A tryptophan on a target helix, with more tryptophans close on either side, marks this site on an HTH hxlR-type domain-containing protein from Levilactobacillus. The binder is a helical minibinder of 79 residues.

Target sequence: MEPTIRGLEATRAIVTQPLQWQVLLLLAEAPQSPGMLSRQIPIWQHWRCWLGLLQLQRHQLVMFHMKQWCWSLTAAGETLRPILNAIQTCNATQKGGNSNDT

Starting binder: DDFERFAEFGAETLEEMVEEDPERAQEQFSEPLEELKEFKGEGDERVEFQVEAQLEAVLRVAKENGFDDLARRVEKVMQ

Computed backbone of the complex, before any changes:
Amino acid sequence: MEPTIRGLEATRAIVTQPLQWQVLLLLAEAPQSPGMLSRQIPIWQHWRCWLGLLQLQRHQLVMFHMKQWCWSLTAAGETLRPILNAIQTCNATQKGGNSNDT
Amino acid sequence: DDFERFAEFGAETLEEMVEEDPERAQEQFSEPLEELKEFKGEGDERVEFQVEAQLEAVLRVAKENGFDDLARRVEKVMQ
Repeated sequence: MEPTIRGLEATRAIVTQPLQWQVLLLLAEAPQSPGMLSRQIPIWQHWRCWLGLLQLQRHQLVMFHMKQWCWSLTAAGETLRPILNAIQTCNATQKGGNSNDT
Repeated sequence: DDFERFAEFGAETLEEMVEEDPERAQEQFSEPLEELKEFKGEGDERVEFQVEAQLEAVLRVAKENGFDDLARRVEKVMQ
């Protein structure tokens, strides 16, 4: 099995919710405070967003920094960037250039 | 201090959900309680701290809004 496919399968076993991928995408751009994440996630997903962050932290993909009051990717989480980049490319082509509307 | 900061942020978020749709909020707060229980059993102090703070947030909101069944379920998980 190709290393990329094997890595994807292992990542799927850890990152199980679509919202967790969305959060990882946001953290790949920059560390995010809970408030910053809240403004980017629909209110009815905030509770599940927090649970998804706990799962990601449990698996050492993200970390909460008490002094900076923010979430960020860990070194292990940074290894997900190729997958995160692919997801961003897929999202952009699916909706037709949403990020350039500002 | 850190516990209270987490609990207050969680409670503020949950209160907004309750204001919009109290029955939907009550359902959504109930769904993940079993998942939170799993985290408490693992012995990771950092995760347990965050779980305890969020359970406290749900408990506060449930008690303030009269969600008695939810409050009881949350208290069971916090044990």

All structures and binding effects described here are predicted by computer; none is measured in a laboratory.

At the start, each of the binder's first three helices touches that tryptophan, target Trp47. Helix 1 also stretches from target Trp69 to Trp44, while helices 2 and 3 reach the region of target Leu54, Gln57 and Arg58. Each candidate adds mutations to the reference, the best binder so far.

Q: What does p.Phe6Tyr, in helix 1, do to the starting design?

A: Predicted binding is stronger. The ring still rests against target Phe64 and Trp69, loses Met66, and hydrogen-bonds to target Trp50. The added hydroxyl plausibly helps by providing a polar link while preserving aromatic packing. This candidate becomes the reference.

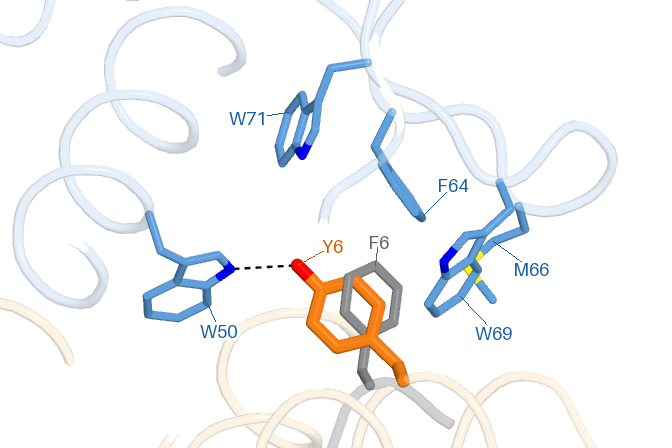
The p.Phe6Tyr site, with the old side chain gray, the new one orange, and target Trp50, Phe64, Met66, Trp69 and Trp71 blue. Only one of the repeated predictions is pictured each time, with dashes for its possible hydrogen bonds; the description keeps to bonds found in a majority of the models.

Q: How does p.Gln54Met, in helix 3, fare?

A: It ranks worse and is dropped. Methionine keeps glutamine's contacts with target Trp47 and Trp50 and adds Leu51 and Leu54, while binder Glu35 loses a salt bridge to target Arg48. The extra packing may not compensate for removing a polar amide.

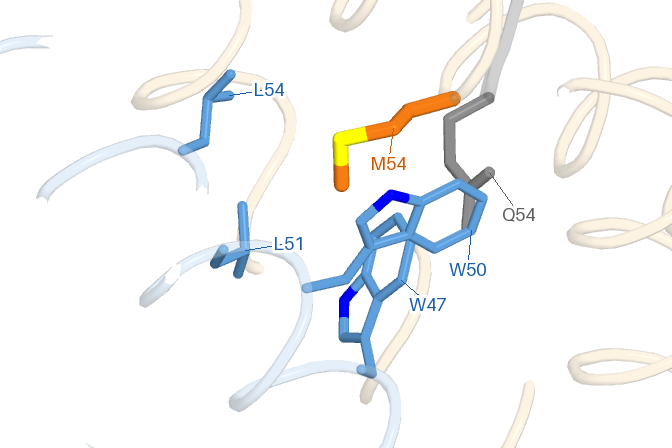
Mutation p.Gln54Met beside target Trp47, Trp50, Leu51 and Leu54.

Q: What follows from p.Val51Tyr, in the same helix?

A: The predicted effect is negative, so valine stays. Valine grazes target Trp50 and Leu54; tyrosine only grazes Leu54. Binder Glu35 also loses its hydrogen bond to target Gln55, suggesting that the bulky ring unsettles the surrounding interface.

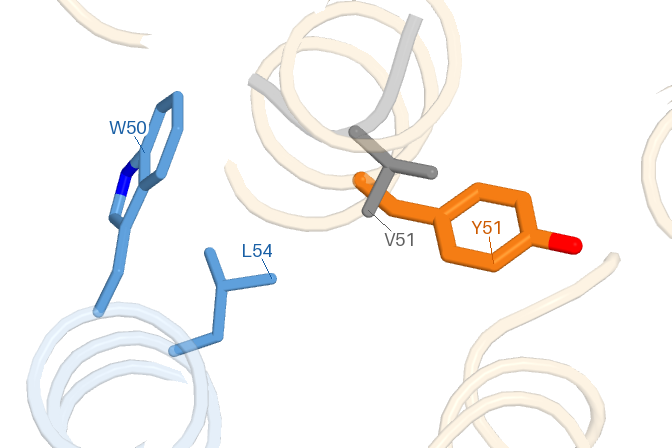
Mutation p.Val51Tyr with target Trp50 and Leu54.

Q: And p.Val47Ile, also in helix 3?

A: This candidate ranks better and becomes the reference. Valine hardly reaches target Gln57, whereas isoleucine lies against target Leu54 and Arg58. One extra carbon probably closes a small gap.

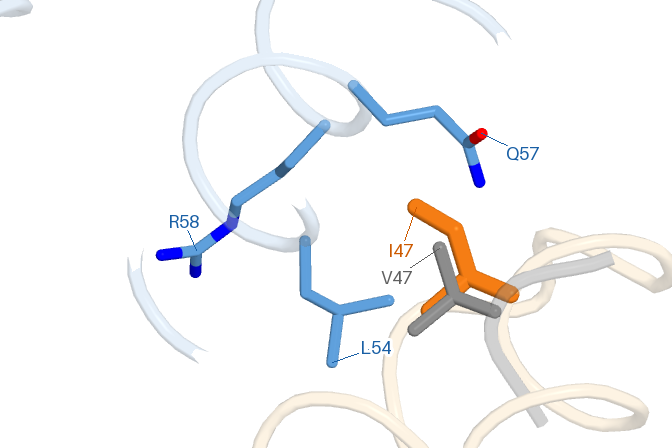
Mutation p.Val47Ile near target Leu54, Gln57 and Arg58.

Q: What happens when p.Arg5Asn, p.Ala25Trp, p.Gln28Ile and p.Gln54Leu are combined across three helices?

A: Predicted binding is far weaker, and the reference stands. Binder Asn5 retains little of arginine's contact with target Trp69, and binder Trp25 loses alanine's contact with target Trp44. Binder Ile28 lacks the earlier backbone hydrogen bond to target Trp47, although the new leucine still meets target Trp47 and Trp50. No single mutation can be blamed.

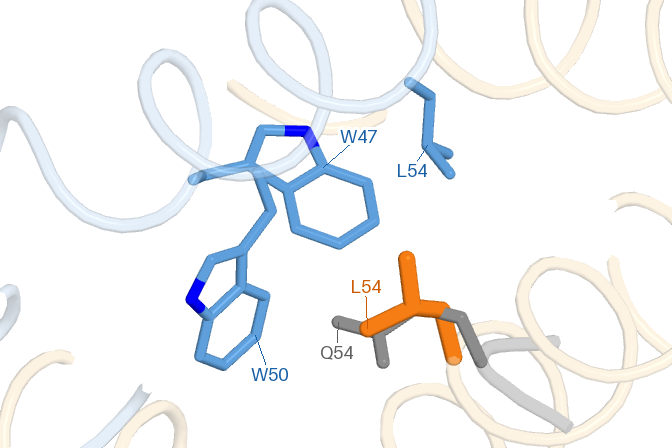
Mutation p.Gln54Leu among target Trp47, Trp50 and Leu54.

Q: What of p.Tyr6Met, p.Phe9Trp and p.Met17Lys in helix 1, with p.Asp21Phe in the following loop?

A: By the model, this candidate is far less likely to bind, and it is discarded. The original residues cover a strip including target Trp69, Pro34, Ile43 and Trp44. The candidate cannot be placed reliably on the target, so no new contacts explain the result.

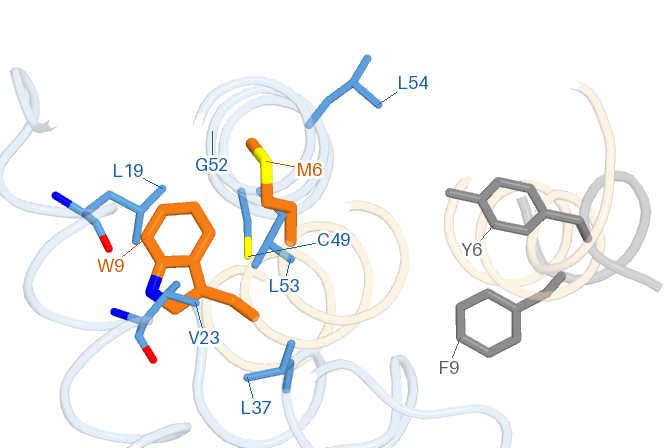
Mutations p.Tyr6Met and p.Phe9Trp laid onto the reference's pose, with target residues including Leu37, Cys49 and Leu53.

Q: How does p.Gln54Met do now that the binder carries Ile47?

A: Again it ranks worse, and glutamine stays. Methionine adds target Leu54 to the contacts with Trp47 and Trp50, but binder Leu36 leaves target Trp50. Despite its hydrophobic neighbours, this position seems to suit a polar side chain.

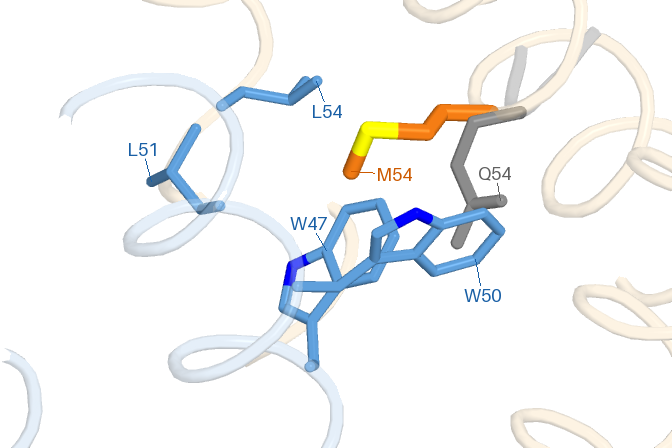
Mutation p.Gln54Met amid target Trp47, Trp50, Leu51 and Leu54.

Q: What is the effect of p.Met17Ile, p.Glu42Tyr, p.Ile47Thr and p.Gln50Met, spread over three helices?

A: The predicted effect is negative; none is kept. Binder Ile17 loses target Trp47, and binder Tyr42 replaces a salt bridge to target Arg58 with a backbone hydrogen bond. Threonine trades isoleucine's packing for a hydrogen bond to target Gln57, while binder Met50 gives up such a bond and reaches target Phe64 and Trp71. Lost charge pairing and packing at target Arg58 may contribute.

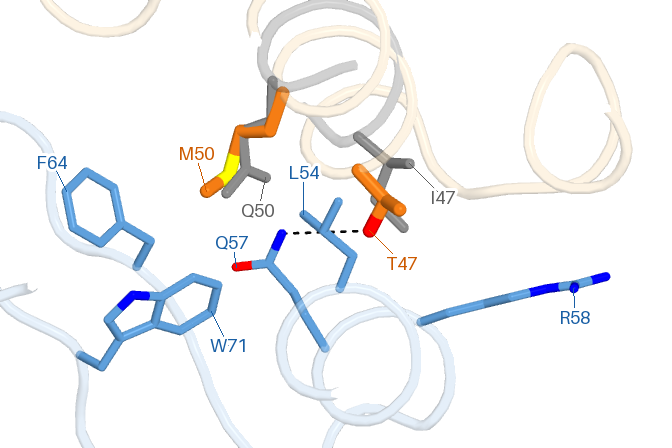
Mutations p.Gln50Met and p.Ile47Thr with target Leu54, Gln57, Arg58, Phe64 and Trp71.

Q: What does the charge reversal p.Arg5Glu do in helix 1?

A: It weakens predicted binding, so arginine remains. Both side chains lie against target Trp69, leaving the result unexplained by contacts. A positive charge may suit the electron-rich ring better.

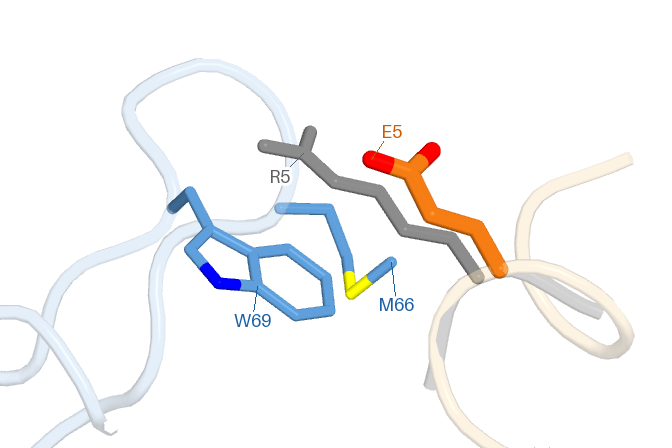
Mutation p.Arg5Glu beside target Met66 and Trp69.

Q: How does the loop mutation p.Asp21Leu fare?

A: It ranks far worse and is dropped. Aspartate touches target Trp44; with leucine, no dependable arrangement of the complex emerges. Aspartate often stabilizes turns between helices, so the cost may lie in the binder's own shape.

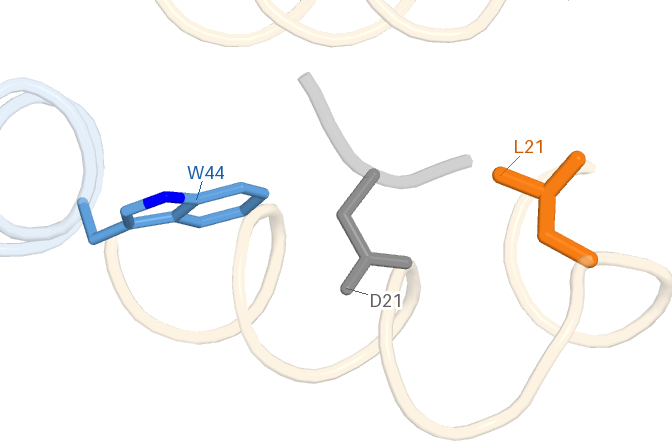
Mutation p.Asp21Leu laid onto the reference's pose, near target Trp44.

Q: What comes of p.Gly10Met, p.Thr13Asp and p.Met17Phe in helix 1, with p.Pro32Ser in helix 2?

A: Predicted binding is stronger, and all four enter the reference. Methionine reaches target Trp50, where glycine has no steady contact. Threonine simply touches target His46, but aspartate hydrogen-bonds to both His46 and Trp50, while binder Tyr6 loses its bond to the latter. Phenylalanine keeps target Ile43 and Trp44, though not Trp47. Serine gives up proline's contact with target Leu51 and hydrogen-bonds to Trp47. Pairing the target's ring nitrogens with polar partners plausibly helps, but no mutation is tested alone.

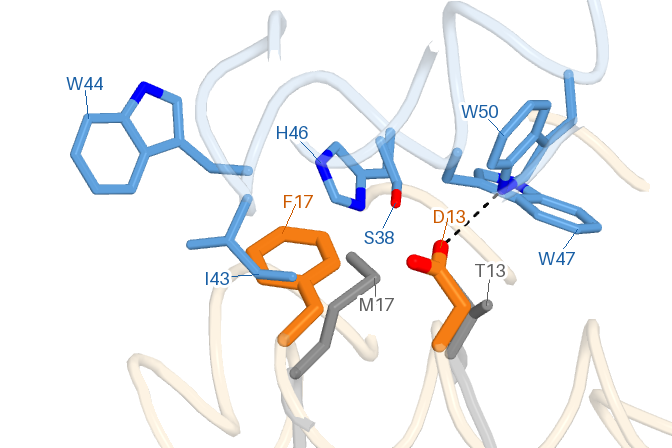
Mutations p.Thr13Asp and p.Met17Phe with target Ile43, Trp44, His46, Trp47 and Trp50.

Q: Where does p.Phe49Met, in helix 3, rank?

A: About level with the reference, which stands. Either side chain only brushes target Met66, suggesting a peripheral position.

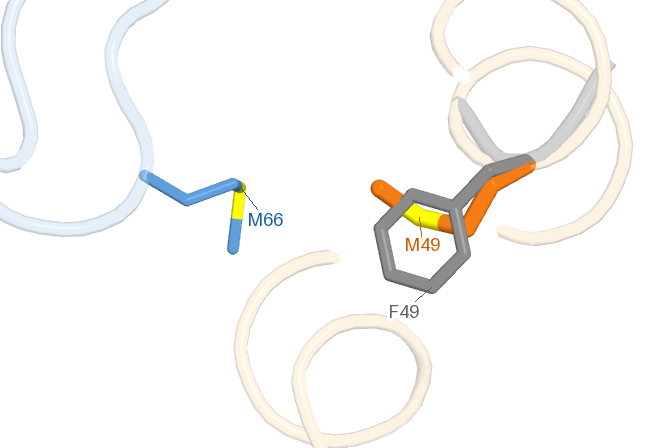
Mutation p.Phe49Met near target Met66.

Q: What about p.Tyr6His and p.Phe9Asp in helix 1, plus p.Phe29Ile and p.Phe39Lys in helix 2?

A: The predicted effect is strongly negative, and none is retained. Histidine loses target Phe64 and Met66, aspartate loses target Pro34, Gly35 and Trp50, and isoleucine scarcely reaches target Trp47. Lysine leaves target Leu54 and Gln55 and puts a positive charge beside Arg58. Lost aromatic packing and charge repulsion could both matter.

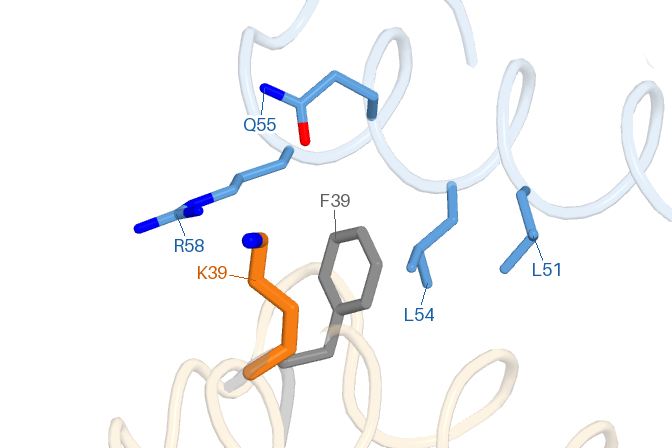
Mutation p.Phe39Lys facing target Leu51, Leu54, Gln55 and Arg58.

Q: How do p.Phe9Tyr, p.Met10Trp, p.Phe17Leu and p.Gln54Met perform together in helices 1 and 3?

A: They make binding far less likely, by the model, and are discarded. Tyrosine gains hydrogen bonds to target Ser38 and the Pro34 backbone but loses Gly35 and Trp50. The other three keep their partners, while binder Glu16 and Glu20 leave target Ile43. These mixed changes do not clearly explain so large a drop.

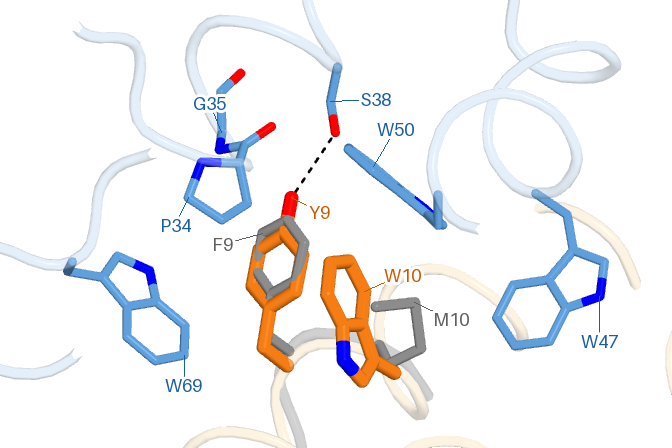
Mutations p.Phe9Tyr and p.Met10Trp with target Pro34, Gly35, Ser38, Trp50 and Trp69.

Q: What results from p.Arg5Asn, p.Asp13Leu, p.Phe29Ile and p.Phe39Tyr in helices 1 and 2?

A: Predicted binding is much weaker, leaving the reference unchanged. Asparagine loses target Met66, and leucine cannot make aspartate's hydrogen bonds to target His46 and Trp50. Isoleucine and tyrosine keep the phenylalanines' partners. The missing hydrogen bonds are a plausible cause, though not an isolated one.

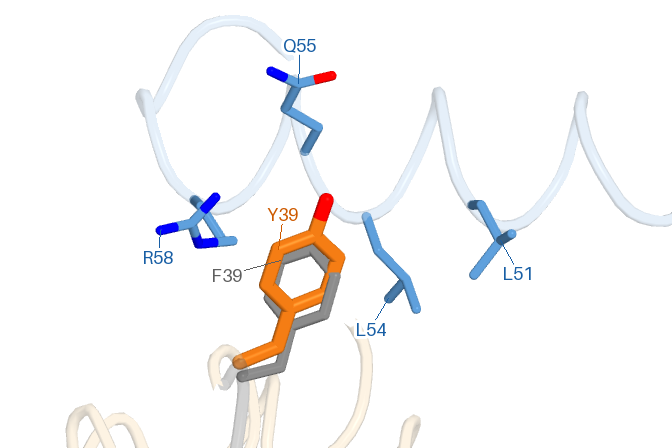
Mutation p.Phe39Tyr facing target Leu51, Leu54, Gln55 and Arg58.

Q: What does p.Ala7Val do in helix 1?

A: The predicted effect is roughly neutral, and alanine stays. Neither residue makes lasting contact with the target, which probably explains the indifference.

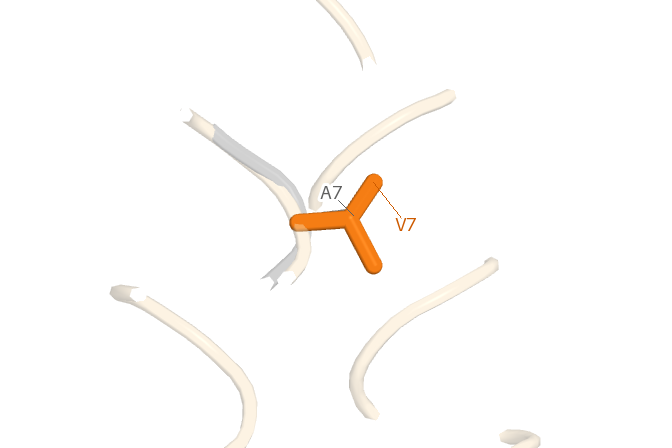
Mutation p.Ala7Val, with no target residue close enough to draw.

Q: How does the charge reversal p.Glu16Arg fare in helix 1?

A: It ranks about the same and is not adopted. Both residues lean on target Ile43, presumably through their carbon stems, so charge appears to matter little here.

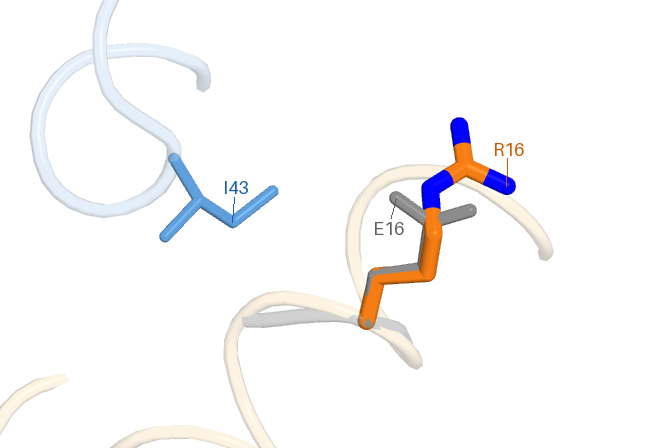
Mutation p.Glu16Arg beside target Ile43.

The best design overall carries p.Phe6Tyr, p.Gly10Met, p.Thr13Asp, p.Met17Phe, p.Pro32Ser and p.Val47Ile. It ranks far better than the start, and its interface is predicted with confidence.

Final binder: DDFERYAEFMAEDLEEFVEEDPERAQEQFSESLEELKEFKGEGDERIEFQVEAQLEAVLRVAKENGFDDLARRVEKVMQ

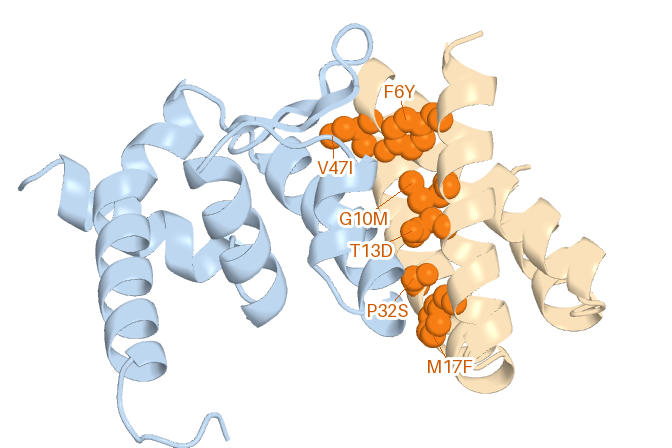
The final complex, with the target pale blue, the binder pale orange, and side chains that differ from the start as orange spheres.

The predictions favor a binder that covers this target's aromatic rings and also offers them hydrogen bonds. In helix 1, that means aromatic Tyr6 and Phe9 around target Trp69, with Arg5 alongside. Binder Met10, Asp13, Phe17 and Ser32 are favored as a group: hydrophobic side chains for target Trp50, Ile43 and Trp44, and short polar ones for target His46, Trp50 and Trp47. Around target Leu54, Gln57 and Arg58, the preferred binder combines hydrophobic Phe39 and Ile47 with acidic Glu42 and polar Gln50 and Gln54.

On the binder, the predictions disfavor methionine at position 54, tyrosine at 51, glutamate at 5 and especially leucine at 21. They also disfavor combinations that strip away the interface aromatics or replace Asp13. Added hydrophobic contact does not by itself ensure stronger predicted binding.